The target was a 145-residue protein from Labilibaculum that contains a dinitrogenase iron-molybdenum cofactor biosynthesis domain. The starting 77-residue minibinder lay across a site spanning target H22, the region around K55, the L82 to K89 stretch, H101 and L132, using mainly its second and third helices and the following loop. All structures and changes in binding described here were computed, and none was measured.

Target sequence: MNHPKIIFAFAVSDSNKFEAKHFGDVDKYLIYEYCNESFNLLSHQTNTSKDLDEKQLNESIEKGNSIVKLLTDHKVQVLVSLQFGQNIKMINKHFIPVAIHDPNTEEIFKILLKNMKWIIDELEINPPEFRLFSINTGVLKSSIK

Starting binder: MTMLELIEELKEKGFDSYNAATSYVFEKSKEDPEVKDLHGLFQQVYIEYGDAFIDNEEAIKELLEKLAEVVEELEAQ

The two are predicted to dock like this:
Amino acid sequence: MNHPKIIFAFAVSDSNKFEAKHFGDVDKYLIYEYCNESFNLLSHQTNTSKDLDEKQLNESIEKGNSIVKLLTDHKVQVLVSLQFGQNIKMINKHFIPVAIHDPNTEEIFKILLKNMKWIIDELEINPPEFRLFSINTGVLKSSIK
Amino acid sequence: MTMLELIEELKEKGFDSYNAATSYVFEKSKEDPEVKDLHGLFQQVYIEYGDAFIDNEEAIKELLEKLAEVVEELEAQ
Repeated sequence: MNHPKIIFAFAVSDSNKFEAKHFGDVDKYLIYEYCNESFNLLSHQTNTSKDLDEKQLNESIEKGNSIVKLLTDHKVQVLVSLQFGQNIKMINKHFIPVAIHDPNTEEIFKILLKNMKWIIDELEINPPEFRLFSINTGVLKSSIK
Repeated sequence: MTMLELIEELKEKGFDSYNAATSYVFEKSKEDPEVKDLHGLFQQVYIEYGDAFIDNEEAIKELLEKLAEVVEELEAQ
């Protein structure tokens, strides 16, 4: 039986820490492969769009499109960040957004492993817009209607 | 501070940017456990009711009013 492979992107600082920036403003994305109940780092991708001004409509659209292209080129399916900005309306058409509200990244893999069924189910449903999942106290929560 | 009080503070500050308003809530949630859940609720409200092409003070106030309704419903349970 084949085990599913799922590609995650973690929006982090240059120090590999989650930081108080929206996912589009972070320094880079760590690309991980989930397979057989483990996460393996595949690459890191610099966010070259972080300086585009989201207050300017055309730059905000360009920023979202550039990040979508970067992550899609790396087969990303799930995006994990402390915050999602206004570009979440574009992002959730392509990736499952997972918001963490505690910057303790050491526990994030354990929480994702425990709740991977919810992520797999959402990917299998493949809705036109993915639900936002929130991790506050180690429990993955879905969008309220 | 309650979540409803923070929402009123956001309205009084007159944010004209969703990103700025949500960042303010995120920073407040780190300082005060009573408003810890508001950031996540705000993001959910934005997904449901927000418009990626409209980012101005009136739009933010409308989102904040909806957010207050959601908080009131949760607190009434």

Mutations were made in the binder, and each mutant was compared with the running best, which it replaced only if it ranked higher.

F26W with K36A left predicted binding about the same. In helix 2, tryptophan covered target A20, L82 and Q83 as phenylalanine had, suggesting that this patch accepts either ring. In helix 3, alanine replaced a lysine that only grazed target N136 and T137.

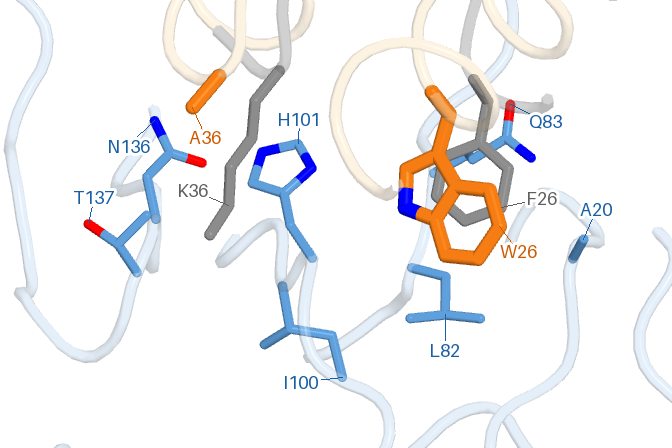
F26W and K36A near target A20, L82, Q83, N136 and T137, with old side chains gray, new ones orange and target residues blue. In every panel, a dashed line is a polar contact in that particular model; some don't hold up in repeat predictions, and the text doesn't count them.

K11I with T22S also ranked level with the start. Position 11, in helix 1, made no lasting target contact in either form. Serine gave up threonine's hydrogen bond to target H22, and binder D16 and D55 lost links to target K55, all at little apparent cost.

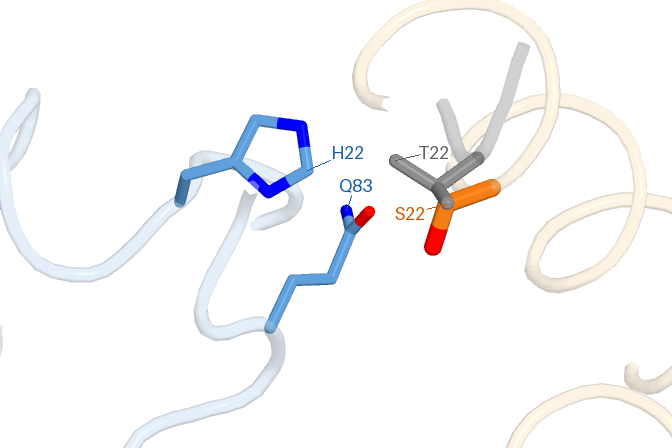
T22S beside target H22 and Q83.

Q44H with I47L ranked higher and became the running best. In helix 3, histidine kept glutamine's packing against target L132 and S143, reached S142 and hydrogen-bonded to S134. Leucine retained the contact with target I88 and the backbone hydrogen bond to K89. The added contacts point toward histidine, but neither mutation was tested alone.

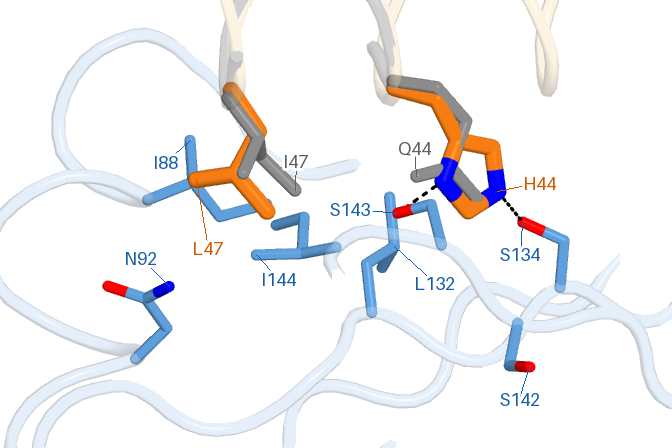
Q44H and I47L with target I88, L132, S134, S142 and S143.

For F26I with G50L, predicted binding was far weaker. No reliable pose emerged, so the new contacts are unknown. Isoleucine removed the ring that lay on target A20, L82 and Q83, while leucine may have strained the loop where glycine's backbone bonded to target K89.

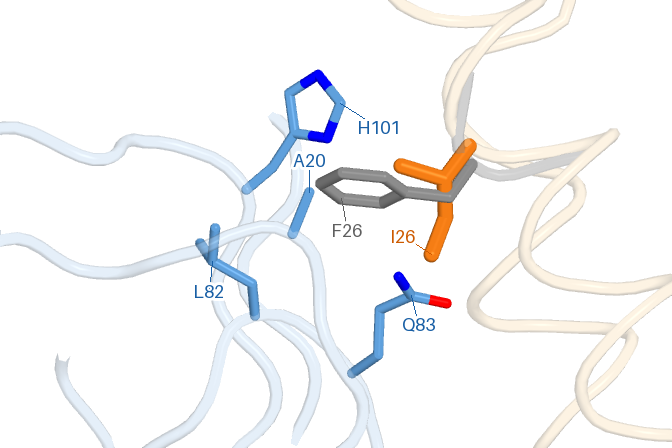
F26I, laid onto the earlier design's pose, with target A20, L82, Q83 and H101.

The K36E and L47F mutant ranked lower. Glutamate found no stable partner. Phenylalanine kept leucine's contacts and extended to target N92, R131, L132 and S143, but binder Y46 stopped packing against target K89, and binder T22 lost its bond to target H22. The larger ring may have displaced its neighbors.

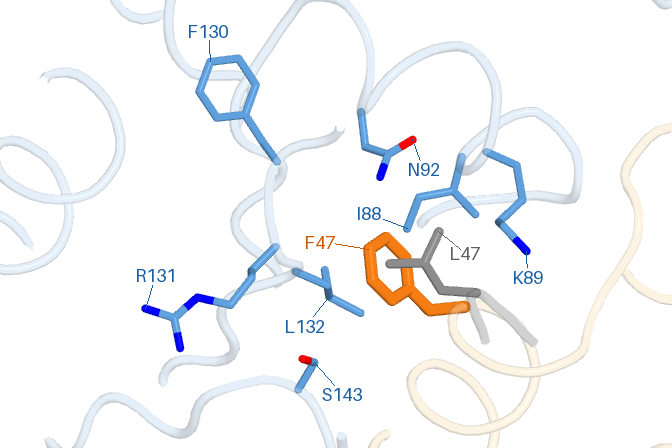
L47F among target I88, K89, N92, R131, L132 and S143.

Combining K36E with D51E was expected to enhance affinity, and both were carried forward. Here glutamate 36 hydrogen-bonded to target T137, which lysine had only brushed, while loop position 51 stayed marginal to target K89. Binder H44 gained packing on target I144, and binder Y46 a backbone bond to K89. Since both mutants shared K36E, L47F was the likelier liability in the previous one.

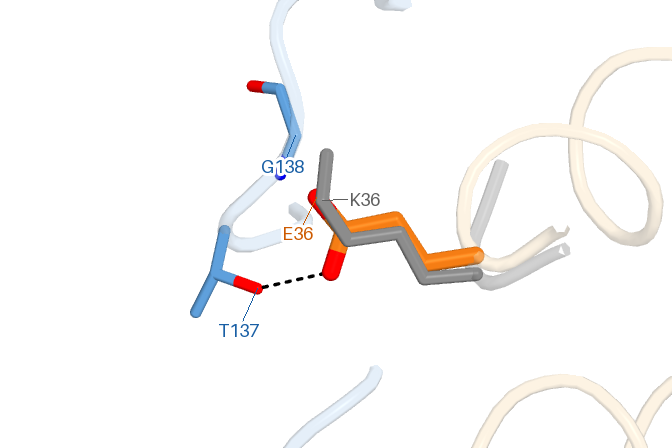
K36E beside target T137 and G138.

D37Y with E48H made no appreciable difference to the ranking and was not kept. Tyrosine reached target N136 and K141, where aspartate had no persistent contact, and histidine leaned on target K145, where glutamate had skimmed I144. Extra packing against these polar, probably exposed side chains seemed to add little.

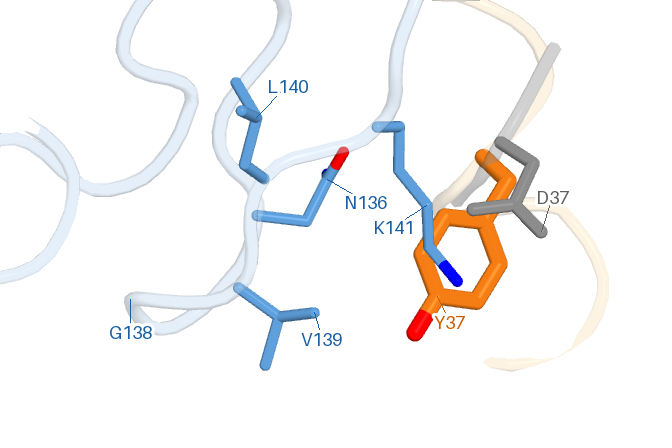
D37Y near target N136 and K141.

S23L with L47W ranked far lower. In helix 2, leucine traded serine's hydrogen bond to target Q83 for packing on A20 and Q83, and binder F26 lost its contact with Q83. Tryptophan left target I88 for N92, F130 and R131. This agreed with a poor fit for aromatics at 47, although S23L could share the cost.

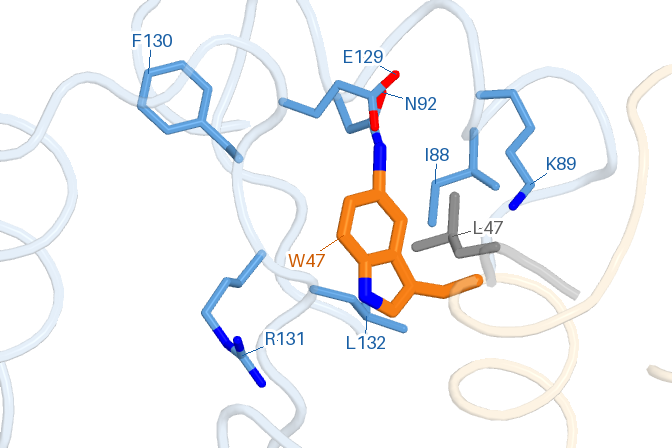
L47W with target I88, K89, N92, F130, R131 and L132.

D16P with N19Q was expected to reduce affinity sharply, and the complex could not be modelled reliably. The backbone of binder D16 had bonded to target K55, and binder N19 had formed hydrogen bonds with target H22, E54 and the Q86 backbone. Proline restricts the backbone and glutamine places its amide farther out, so either could have disrupted this polar network.

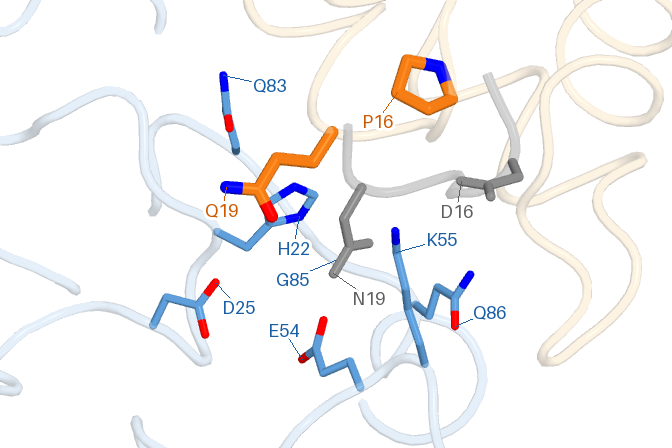
D16P and N19Q near target H22, E54, K55 and Q86.

With S29Q and L47E, predicted binding was weaker. Glutamine in helix 2 packed against and hydrogen-bonded to target H101, which serine had scarcely reached. Glutamate lost leucine's packing on target I88 and K89, and a charge beside hydrophobic L132 plausibly outweighed any gain.

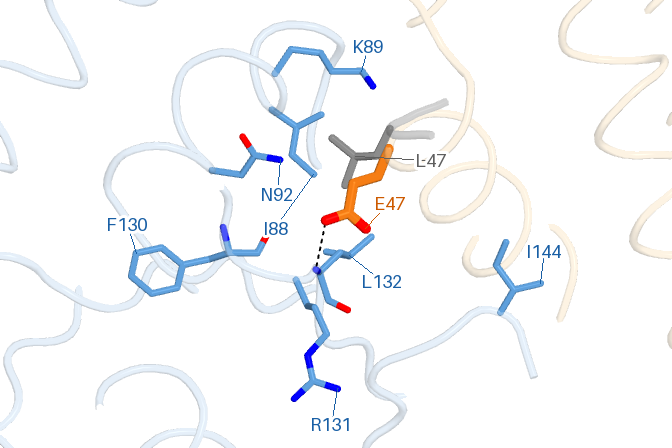
L47E with target I88, K89 and L132.

K30M with G40F ranked higher and was adopted. Methionine in helix 2 settled against target H101, where lysine had made no lasting contact. In helix 3, phenylalanine packed on target S134, which glycine had hardly touched. Both may have covered previously unused surface, and replacing glycine may also have steadied the helix.

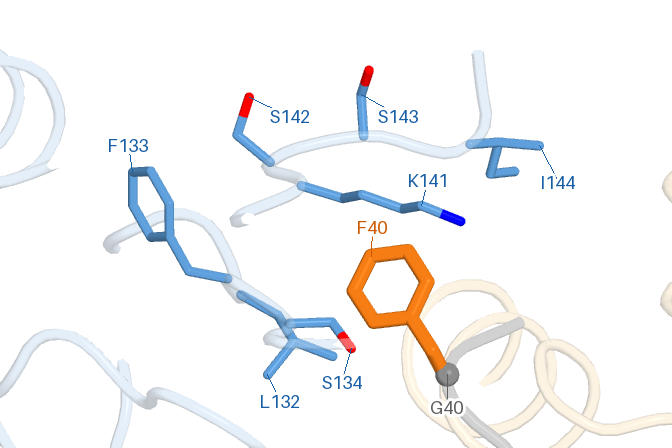
G40F with target L132, S134 and S142.

Predicted binding was stronger again for A20D with D37E, which became the running best. In helix 2, aspartate formed a salt bridge to target K55, whereas alanine had no partner. Glutamate 37 gave up the hydrogen bond to target N136 and salt bridge to K141 that aspartate had made in the preceding design, while binder F40 spread onto target A99, I100 and N136. The new charge pair or the better seated ring could explain the gain.

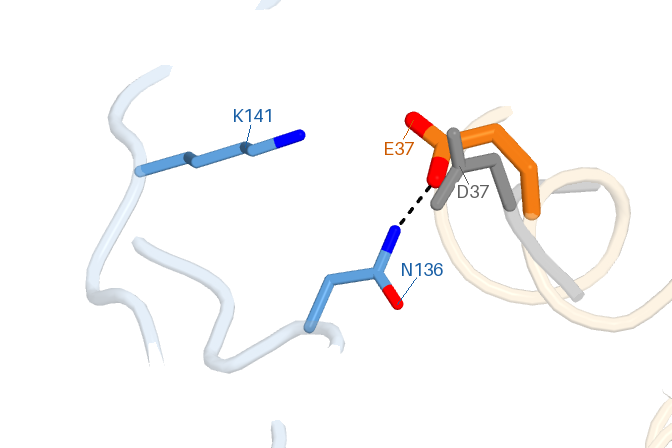
D37E near target N136 and K141.

F26V with Y46T ranked far lower. Valine retained target A20 but lost L82 and Q83. Threonine in helix 3 only brushed target I88 and K89, whereas tyrosine had packed along Q86, I88 and K89 and hydrogen-bonded to the Q86 backbone. Small branched side chains apparently could not cover these surfaces, though the two losses could not be separated.

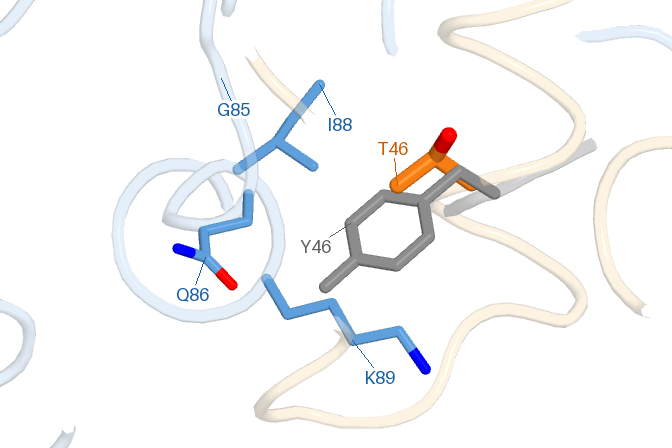
Y46T with target G85, Q86, I88 and K89.

Q43V with G50Y was expected to reduce affinity. Valine in helix 3 packed on target I88 and L132 but could not reproduce glutamine's hydrogen bond to the F84 backbone. Tyrosine kept the backbone bond to target K89 without adding packing, and binder F40 slipped off target A99 and I100. An unsatisfied target backbone group or a strained loop may have been responsible.

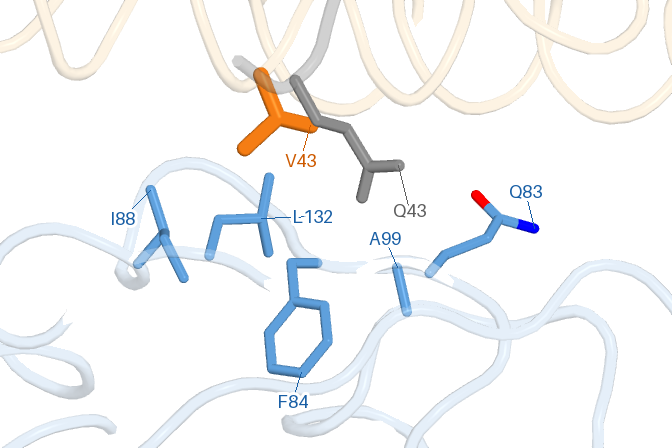
Q43V among target F84, I88 and L132.

The E36R and A52I mutant likewise ranked lower. Arginine packed on target H101 and N136 but lacked the hydrogen bond that glutamate now made to H101. Isoleucine in the loop added target M90 to alanine's contact with K89. Binder F40 lost target A99, I100 and N136, perhaps because the nearby arginine crowded it.

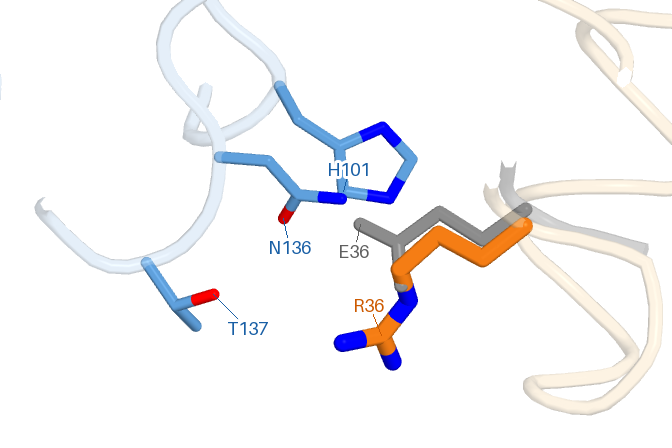
E36R with target H101, N136 and T137.

E37D with H44N gave weaker predicted binding. Aspartate restored the salt bridge to target K141, but asparagine only grazed L132 and S143, where histidine had packed on L132 and I144. Binder F40 again left target A99 and I100. The result fitted a benefit from histidine at 44, glutamate at 37, or both.

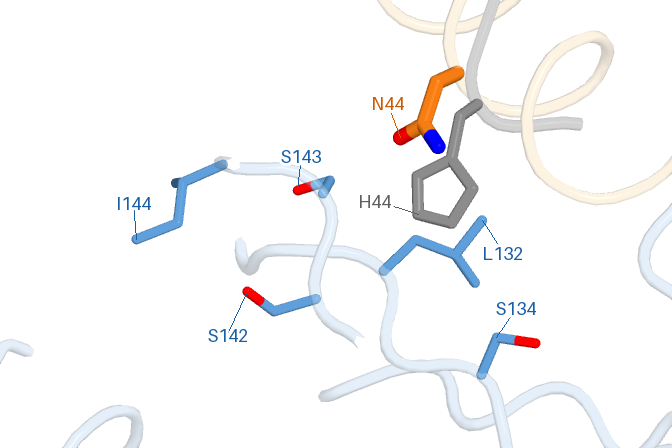
H44N with target L132, S143 and I144.

The best design was therefore the A20D and D37E mutant, which also carried K30M, K36E, G40F, Q44H, I47L and D51E. It ranked far higher than the start, and its interface was predicted with confidence.

Final binder: MTMLELIEELKEKGFDSYNDATSYVFEKSMEDPEVEELHFLFQHVYLEYGEAFIDNEEAIKELLEKLAEVVEELEAQ

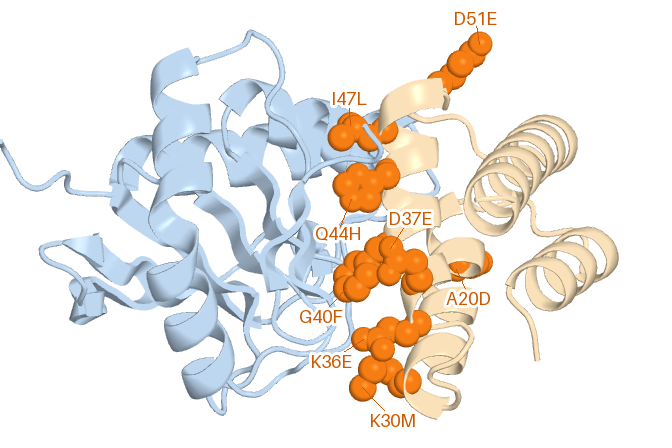
The final complex, with the target pale blue, the binder pale orange and side chains that differ from the start as orange spheres.

For this target, the predictions favored aromatic side chains at binder position 26, over target A20, L82 and Q83; at 46, along target Q86 to K89; and at 40, on target A99 to H101 and S134 to N136. They favored a medium aliphatic residue such as leucine at 47, between target I88 and L132, histidine at 44 against target L132 and I144, and methionine at 30 on target H101. The preferred polar residues were binder N19 for target H22, E54 and Q86, binder Q43 for the target F84 backbone, and acids at 20 and 36 for target K55 and H101, respectively.

The predictions disfavored small branched residues at 26 or 46, aromatics or an acid at 47, bulk in place of G50, and changes that drew F40 away from target A99 and I100. Added contacts often brought no benefit when established ones were lost. Because all mutations were made in pairs, each single-position preference remains an inference.